The binder, an antibody Fv, covered a helix and its neighboring loops and strand on a DeoR-family transcriptional regulator from Gammaproteobacteria, possibly one domain of that protein. The structures and binding changes described here were predicted by computation, not observed.

Target sequence: MTRQCIQQVHFSKAFIGIDGWQPETGFTGRDMMRTDVVNAVLEKECEAIVLTDSSKFGAVHSYSIGPVERFNRVITDSKIRASDLMYLEHSKLTVHVVDI

Starting Fv, numbered sequentially along each chain: VH: DVQLQESGPSLVKPSQTLSLTCSVTGDSITRGIWSWIRKFPGNRLEYMGYVNFGGSTFYNPSLKSRISITRDTSKNQYYLDLNSVTTEDTATYYCANLGKGYWGQGTLVTVSA VL: DIVLTQSPATLSVTPGNSVSLSCRASQSIRFYLHWYQQKSHESPRLLIKYASTLESGIPSRFRGRGRGTRFRLSINSVETEDFGMYFCQQALTDNLTFGGGTKLEIK

Predicted structure:
């Protein structure tokens, strides 16, 4: 039902929340139904933007959000570790760090 | 077409401060992690430290009392100051953004009386 | 500090033969290991990122493997342009460290 509705709608940008990130697992989610909605959105021709606080980097949850290569940008806060930022940059993601 | 270029003196006397500039074109130093690395005679590499997107720094503990990395975002430049140099600081100095894979050409700095 | 130990220090090889270079970490760095090549009078060049991922534009004769504390760089059928220094680098911590290097030279 939700997947069918998403497939009928056109949009240029999608802002995606995540629950976890590790290089080994990629982006992950805690809730199966929300994660399935996100993955349906990622099948559309749109710019995919991760919007999350930096506490999610290093966490791993049950459901994959991805693949990583599908995403265009990550917006996060200034508490991101340098090693995670460097990894995201190596993955061809544009990373925007905001204060506050 | 991002370029990093080191500039500064090629000869520094012992006990003085070694000061280098990295000029960055094609990207903003307000994004990512901007590093200094040096290569000694004998081909040993040493990571010296960085200044990040927000101006926070990290310094190699072996250099912590002598090193300062600063930046000027209006000039899109970042800097290395290494105090109280000795002949052991003779090396080729590189600026780099390791996450994005950019390196300067390197500049040889000789510390000699 | 995370210490990276590379071996051998020098490796002599005839072009066309294959070689394997070793990098050992003093503690687990998971897959946070990069391999660089540096030729005389050039800046370091990233070959392999995160233990096994080939950097764009690097020939497929280069292969990285390993996880944890033991890593290897293989070069299948060494070409004359491959001679030079090879460094491993850990990127797990902010105190990035390099290995001591392996010199690959013509036999």
């Amino acid at each position: 039902m939700t997947r069918q509705c998403i497939q009928q709608v056109h949009f240029s940008k999608a802002f995606i929340g995540i629950d976890g990130w590790q290089p080994e697992t990629g982006f992950t989610g805690r809730d199966m139904m929300r994660t399935d909605v996100v993955n349906a959105v990622l099948e559309k021709e749109c710019e995919a933007i991760v919007l999350t606080d930096s506490s999610k980097f290093g966490a791993v949850h049950s459901y994959s959000i991805g693949p990583v290569e599908r995403f265009n940008r990550v917006i996060t806060d200034s508490k991101i570790r340098a090693s995670d930022l460097m990894y995201l940059e190596h993955s061809k993601l544009t990373v925007h760090v905001v204060d506050i | 077409d991002v370029q990093l270029q080191e500039s500064g003196p090629s000869l520094v006397k012992p006990s003085q401060t070694l000061s280098l500039t990295c000029s960055v074109t094609g990207d903003s130093i307000t994004r990512g992690i901007w590093s200094w690395i040096r290569k000694f005679p004998g081909n040993r590499l040493e990571y010296m430290g960085y200044v990040n997107f927000g101006g926070s720094t990290f310094y190699n503990p072996s250099l912590k009392s002598r090193i300062s990395i600063t930046r000027d975002t209006s000039k899109n430049q970042y800097y290395l100051d290494l105090n109280s140099v000795t002949t052991e600081d003779t090396a080729t100095y590189y600026c780099a953004n390791l996450g994005k894979g950019y390196w300067g050409q390197g500049t040889l700095v000789t510390v000699s009386a | 500090d995370i210490v990276l130990t590379q071996s051998p220090a020098t490796l002599s090889v005839t072009p066309g033969n294959s070689v394997s270079l070793s990098c050992r970490a003093s503690q687990s760095i998971r897959f946070y290991l990069h391999w660089y090549q540096q030729k005389s009078h050039e800046s370091p060049r990233l070959l392999i990122k995160y233990a096994s991922t080939l950097e764009s534009g690097i020939p497929s004769r280069f292969r990285g493997r390993g996880r944890g504390t033991r890593f290897r760089l293989s070069i299948n059928s060494v070409e004359t342009e491959d001679f030079g220094m090879y460094f491993c680098q850990q990127a797990l911590t902010d105190n990035l460290t390099f290995g001591g290097g392996t010199k690959l030279e013509i036999k």

The target helix presented Ala82, Leu85, Met86, Tyr87, Glu89 and His90. VH also reached Ser78, Ile80 and Val97, while VL extended to the loop bearing Pro23 and Glu24. Below, binder residues are marked VH or VL, and unmarked residues are the target's. Each candidate was compared with the parent, the best design up to that point.

## Candidate 1

VH Asn52Asp (CDR-H2) and VH Gly101Glu (CDR-H3) replaced two residues with no steady target contact. The calculation strongly favored the pair, and it became the parent.

VH Glu101 packed against His90, while VH Asp52 stayed clear of the target. VL Leu96 gained Met86, and VH Tyr50 loosened from Ala82. An acidic side chain beside the histidine ring plausibly helped, though neither substitution was tested alone.

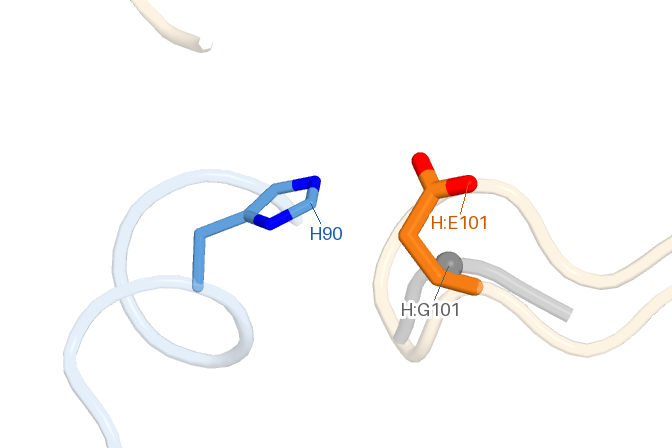
VH Gly101Glu beside His90, with the old side chain gray, the new one orange and target residues blue in the close-ups. The close-ups each come from a single predicted structure, whose polar contacts are dashed; the text counts only contacts that most of the models share.

## Candidate 2

VH Tyr50Val (CDR-H2) and VL Asp94Glu (CDR-L3) altered two residues that only grazed Ala82. By the model, this candidate was far less likely to bind.

It could not be placed reliably on the target. Such light contacts did not explain the loss, although the tyrosine may have supported neighboring loops.

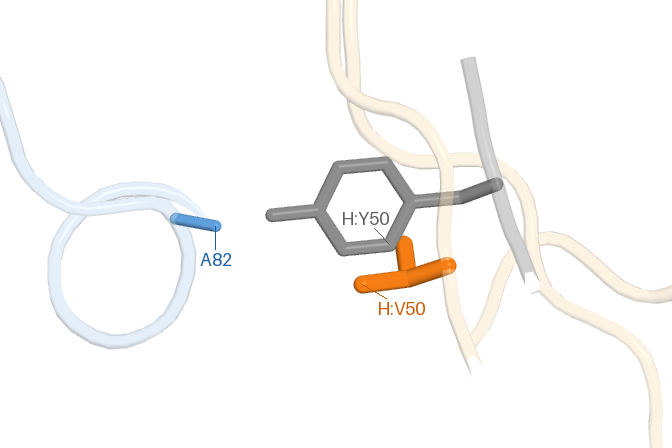
VH Tyr50Val with Ala82.

## Candidate 3

VH Ile33Phe (CDR-H1) enlarged a residue resting on Ala82 and Met86, and VL Ala91Asp (CDR-L3) put a charge on one that brushed Ser83. The modelled interface deteriorated sharply.

No dependable binding mode emerged. The ring may have crowded the helix, or the carboxylate may have been buried without a partner.

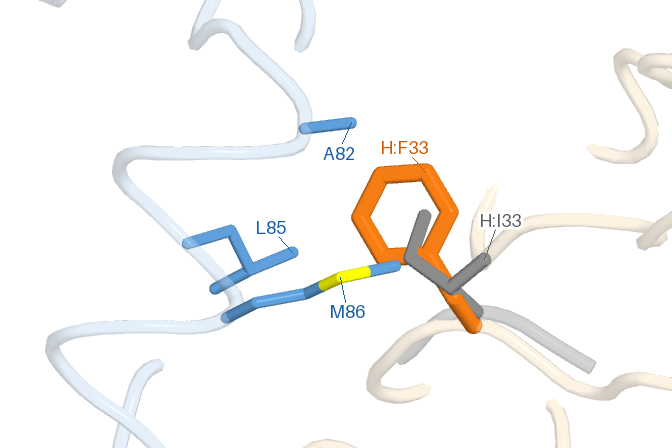
VH Ile33Phe with Ala82, Leu85 and Met86.

## Candidate 4

VH Gly32Phe (CDR-H1) came with VL Phe31Trp (CDR-L1). The glycine had skimmed Leu85 and Glu89, and the phenylalanine had lain against Pro23 and Glu24. The candidate was predicted to bind worse.

The Fv shifted. VH Phe32 met Glu89, and VL Trp31 covered Trp21, Gln22, Pro23 and Gly58. VH Lys100 gained a salt bridge to Glu89, but VH lost contacts with Ile80 and His90, and VL Arg30 approached the similarly charged Arg81. The added bulk seemed to pull the binder out of register.

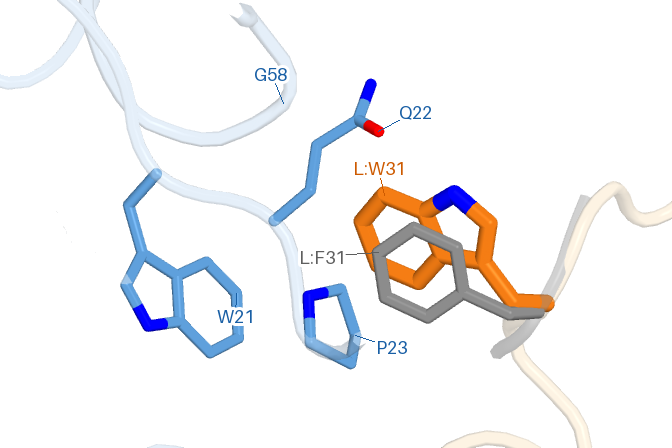
VL Phe31Trp with Trp21, Gln22, Pro23 and Gly58, the old binder laid onto the new pose.

## Candidate 5

VH Phe53Tyr (CDR-H2) added a hydroxyl to the ring nestled among Ser78, Ile80, Leu85 and Val97. VH Glu101Asp shortened the side chain lying on His90. Together they were predicted to weaken binding greatly.

VH Tyr53 kept only Leu85 and Val97, and VH Asp101 lost the histidine. The hydroxyl probably suited this largely nonpolar patch poorly, and the shorter acid apparently lacked reach.

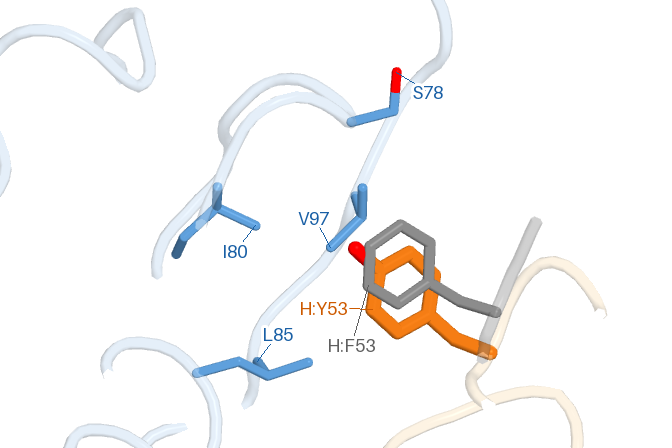
VH Phe53Tyr with Ser78, Ile80, Leu85 and Val97.

## Candidate 6

The substitutions were VL Lys49Tyr (framework) and VL Tyr50Met (CDR-L2). Both original residues packed on His90, the tyrosine also on Tyr87, and they hydrogen-bonded to the backbones of His90 and Tyr87, respectively. The calculation disfavored the change.

VL Tyr49 still touched His90, and VL Met50 lay against Pro23, Glu24 and Tyr87, but both hydrogen bonds vanished. A new one from VL His34 to Tyr87 apparently did not compensate.

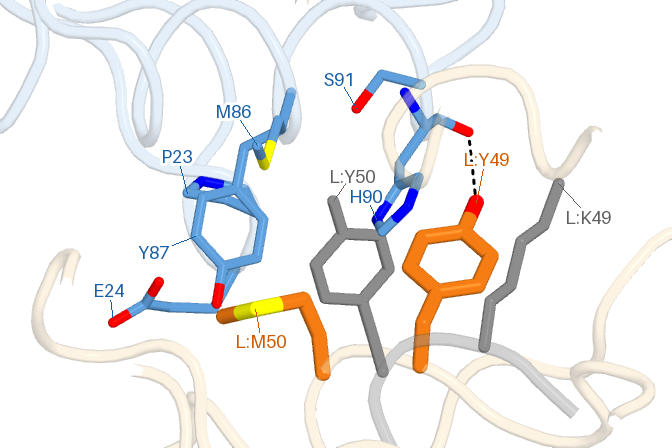
VL Lys49Tyr and VL Tyr50Met with Pro23, Glu24, Met86, Tyr87, His90 and Ser91.

## Candidate 7

VH Phe58Thr (CDR-H2) replaced a residue with no steady contact, and VH Lys100Arg (CDR-H3) one that leaned on Glu89. The modelled interface improved, making this the new parent.

VH Arg100 still leaned on Glu89, and VH Thr58 remained off the target. Arginine's broad, charged tip may suit the glutamate, but the unchanged contacts left the gain unexplained.

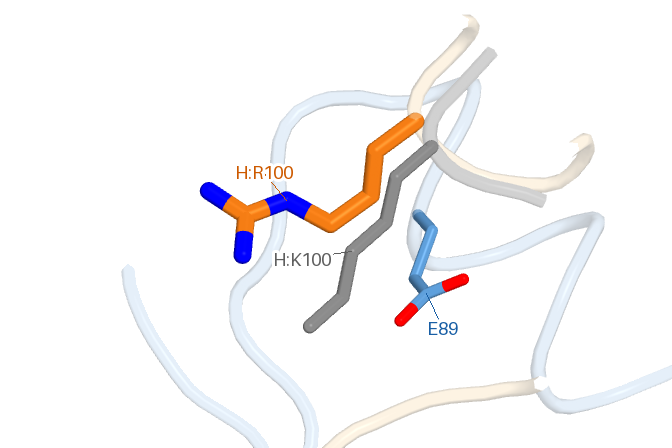
VH Lys100Arg with Glu89.

## Candidate 8

VH Arg31Gly (CDR-H1) removed a side chain that skimmed Thr94, Val95 and His96. VH Gly54Asn (CDR-H2) added one where there had been no steady contact. Predicted binding was about the same, so the parent stayed.

VH Gly31 left the strand, and VH Asn54 hydrogen-bonded to the Ser78 backbone. VL Glu55 gained a salt bridge to Lys92, while VL Leu96 lost Met86. These changes may have offset one another.

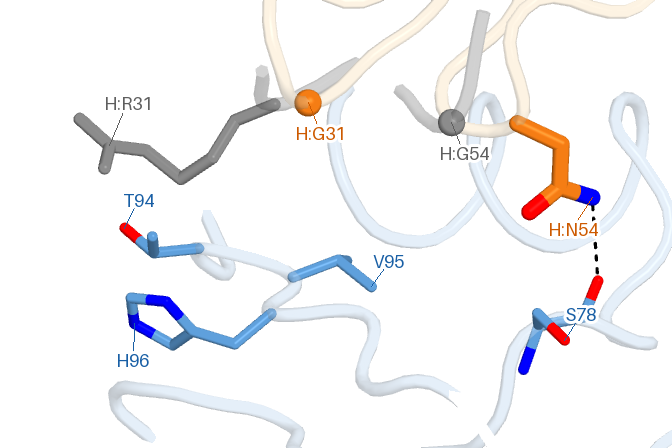
VH Arg31Gly and VH Gly54Asn with Ser78, Thr94, Val95 and His96.

## Candidate 9

VH Gly99Pro (CDR-H3) changed a residue sharing a main-chain hydrogen bond with His90. VL Tyr50Trp enlarged the ring that lay on Tyr87 and His90 and bonded to the Tyr87 backbone. The model judged binding much less likely.

The complex had no trustworthy arrangement. Proline restricts the backbone and lacks an amide hydrogen, while tryptophan lacks tyrosine's hydroxyl, so either could have disrupted the hold on the helix.

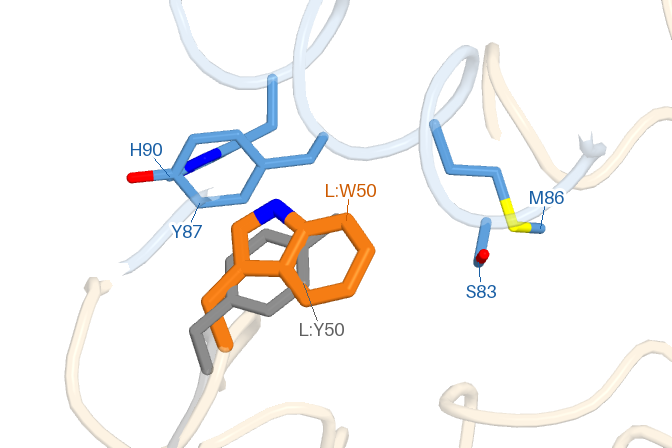
VL Tyr50Trp with Ser83, Met86, Tyr87 and His90.

## Candidate 10

VH Gly54Asn returned, now with VL Thr93Glu (CDR-L3). Neither original residue touched the target steadily. The calculation showed no clear preference, and the parent was kept.

VH Asn54 again bonded to the Ser78 backbone, and VL Glu93 found no partner. An exposed hydrogen bond may do little more than replace one with water.

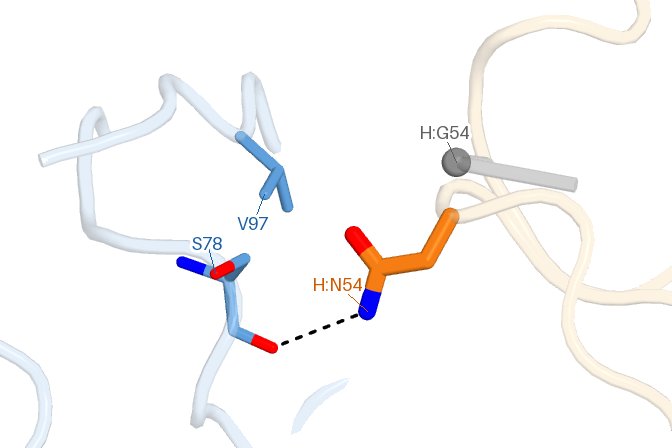
VH Gly54Asn with Ser78 and Val97.

## Candidate 11

VL His34Gln (CDR-L1) altered a residue just within reach of His90. VL Tyr50Ser removed the ring that covered Tyr87 and His90 and bonded to the Tyr87 backbone. The pair was predicted to weaken binding.

VL Gln34 hydrogen-bonded to Tyr87 and packed against it and His90, but VL Ser50 only brushed Pro23 and Tyr87. VH Glu101 also lost His90. The new contacts probably could not replace the tyrosine's combination of packing and hydrogen bonding.

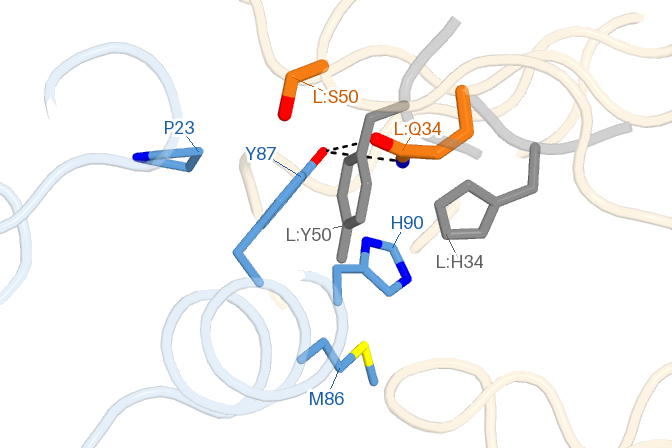
VL His34Gln and VL Tyr50Ser with Pro23, Met86, Tyr87 and His90.

## Candidate 12

VH Gly32Phe and VH Gly99Arg put large side chains on two glycines, the first near Leu85 and Glu89, the second bonded through its backbone to His90. This candidate was predicted to bind far worse.

The model could not settle on a complex. Both positions lay close to the helix, probably with too little room for so much bulk.

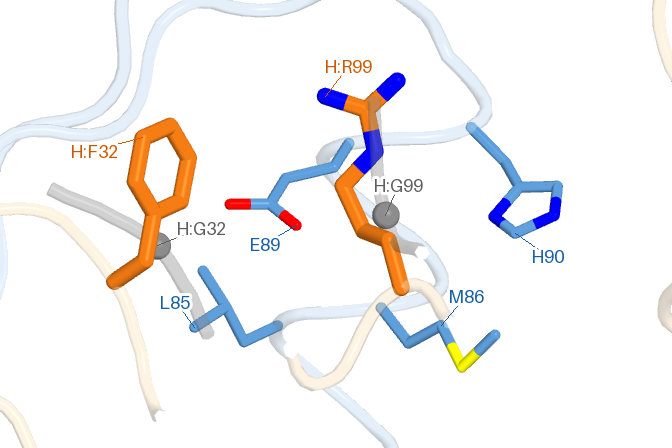
VH Gly32Phe and VH Gly99Arg with Leu85, Met86, Glu89 and His90.

## Candidate 13

VH Gly99Ser changed the same His90-bonded glycine, and VL Leu92Tyr (CDR-L3) replaced a residue grazing Ser83. The modelled interface neither clearly improved nor deteriorated, and the parent remained.

VH Ser99 kept the main-chain bond, packed against Met86 and His90, and hydrogen-bonded to Glu89. VL Tyr92 made no steady contact. Elsewhere, contacts with His96 and Lys92 appeared, but VH Leu98 and VH Glu101 lost His90, and VH Phe53 lost Ser78. A small side chain seemed to fit at VH 99, without net benefit here.

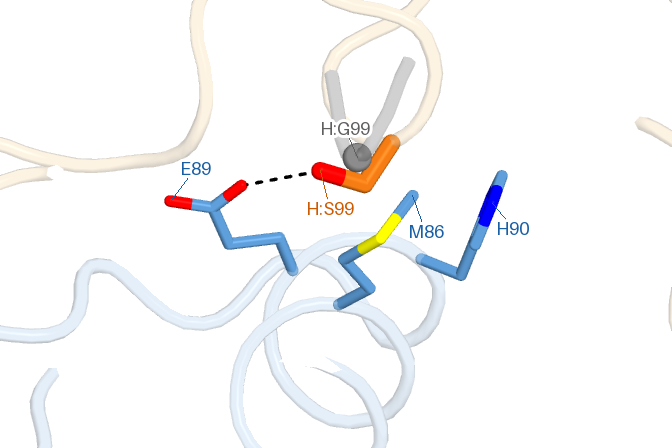
VH Gly99Ser with Met86, Glu89 and His90.

## Candidate 14

VH Ile33Tyr and VH Glu101Thr replaced residues resting on Ala82 and His90, respectively. The calculation strongly disfavored them.

No reliable pose was found. As in candidate 3, a ring at VH 33 may have crowded the helix, and threonine may have been too short to reach the histidine.

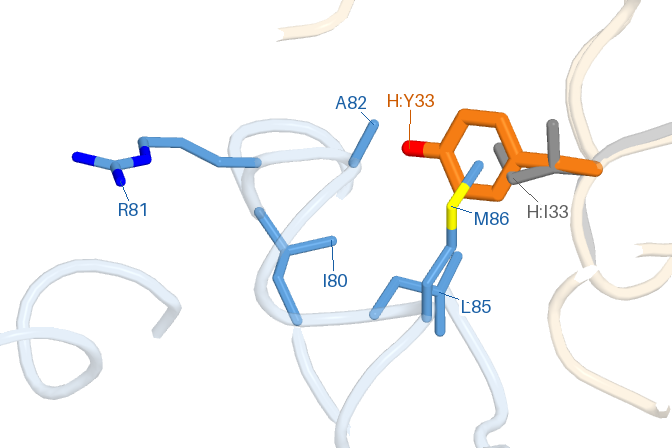
VH Ile33Tyr with Ile80, Arg81, Ala82, Leu85 and Met86.

## Candidate 15

VH Arg100Gln removed the charge lying against Glu89, and VL Ala91Val enlarged a residue that brushed Ser83. By the model, binding was about as likely as before, so neither was carried forward.

VH Gln100 still packed on Glu89, and VL Val91 lightly touched Ser83 and Met86. VH Gly99 and VL His34 added contacts with His90. A positive charge at VH 100 therefore seemed dispensable, at least in this pairing.

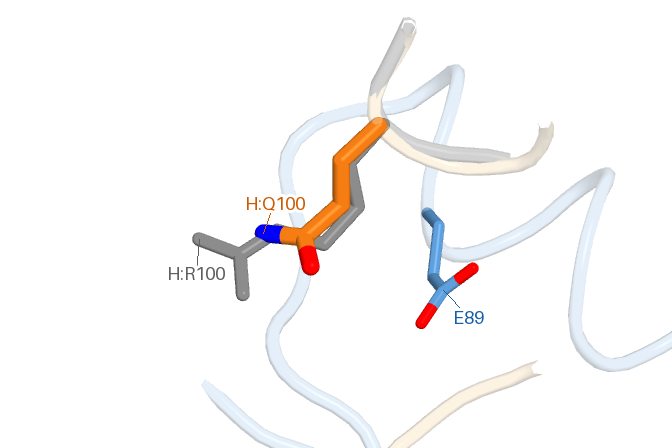
VH Arg100Gln with Glu89.

## Candidate 16

VL Phe31Met replaced the ring on Pro23 and Glu24, and VL Leu92Ile reshaped a side chain grazing Ser83. The modelled interface deteriorated.

VL Met31 kept both partners and added Tyr87, while VL Ile92 skimmed Arg81 and Ser83. However, VH Glu101 lost His90 and VL Leu96 lost Met86. Flexible methionine may have seated against the proline less firmly than a flat ring.

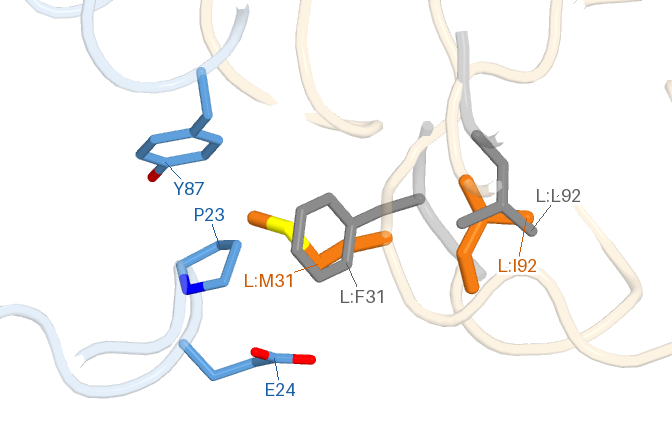
VL Phe31Met and VL Leu92Ile with Pro23, Glu24 and Tyr87.

## Candidate 17

VH Tyr50Met changed a residue in faint contact with Ala82, and VL Arg30Lys (CDR-L1) one that formed a salt bridge with Glu24. The result was predicted to bind worse.

VH Met50 grazed Ala82 and Met86, VL Lys30 lost the salt bridge, and VL Leu96 left Met86. Arginine's longer reach and forked tip probably suited Glu24 better, although losing the VH tyrosine may also have contributed.

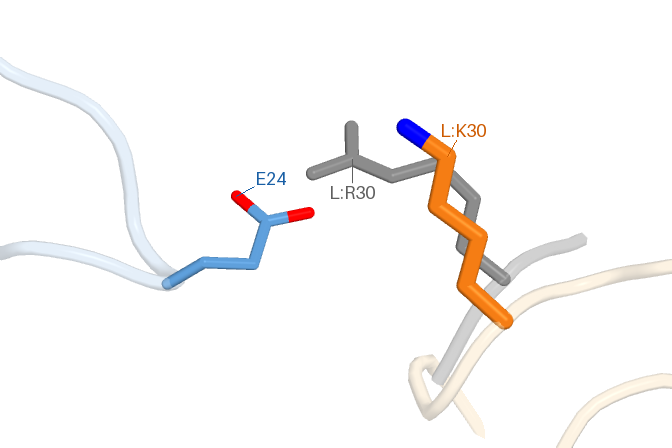
VL Arg30Lys with Glu24.

## The final design

Candidate 7 was the best overall, carrying VH Asn52Asp, Phe58Thr, Lys100Arg and Gly101Glu. It was predicted to bind far better than the starting Fv, with moderate confidence in the modelled interface.

Final sequences: VH: DVQLQESGPSLVKPSQTLSLTCSVTGDSITRGIWSWIRKFPGNRLEYMGYVDFGGSTTYNPSLKSRISITRDTSKNQYYLDLNSVTTEDTATYYCANLGREYWGQGTLVTVSA VL: DIVLTQSPATLSVTPGNSVSLSCRASQSIRFYLHWYQQKSHESPRLLIKYASTLESGIPSRFRGRGRGTRFRLSINSVETEDFGMYFCQQALTDNLTFGGGTKLEIK

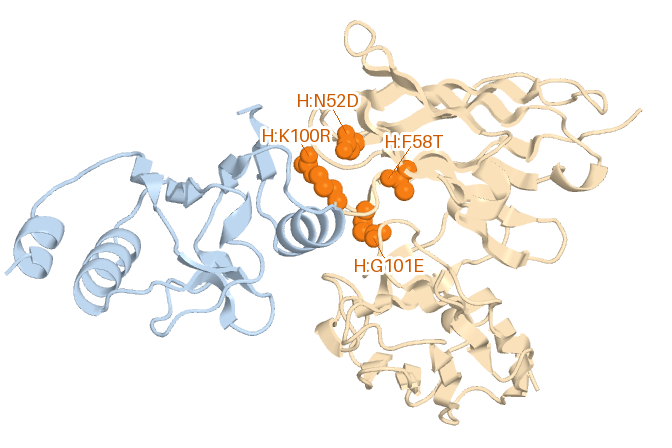
The final complex, with the target pale blue, the binder pale orange and side chains that differ from the start as orange spheres.

## What the predictions favored

Because substitutions came in pairs, preferences at single positions remained inferences. The predictions favored surrounding His90 with backbone hydrogen bonds from VH Leu98 and VH Gly99, a long acidic side chain at VH 101, and lysine at VL 49. Tyrosine at VL 50 supplied both ring packing and a bond to the Tyr87 backbone. Glu89 accepted a long polar neighbor at VH 100, either arginine or glutamine.

On either side, the model preferred phenylalanine at VH 53 for the Ile80, Leu85 and Val97 patch, isoleucine at VH 33 over Ala82, phenylalanine at VL 31 on Pro23, and arginine at VL 30 for Glu24. Tyrosine was best retained at VH 50 despite its faint contact.

The calculations argued against aromatic bulk at VH 32 or 33, proline or arginine at VH 99, an acid at VL 91, and shortening VH 101. Extra hydrogen bonds and salt bridges at the rim brought no clear predicted gain.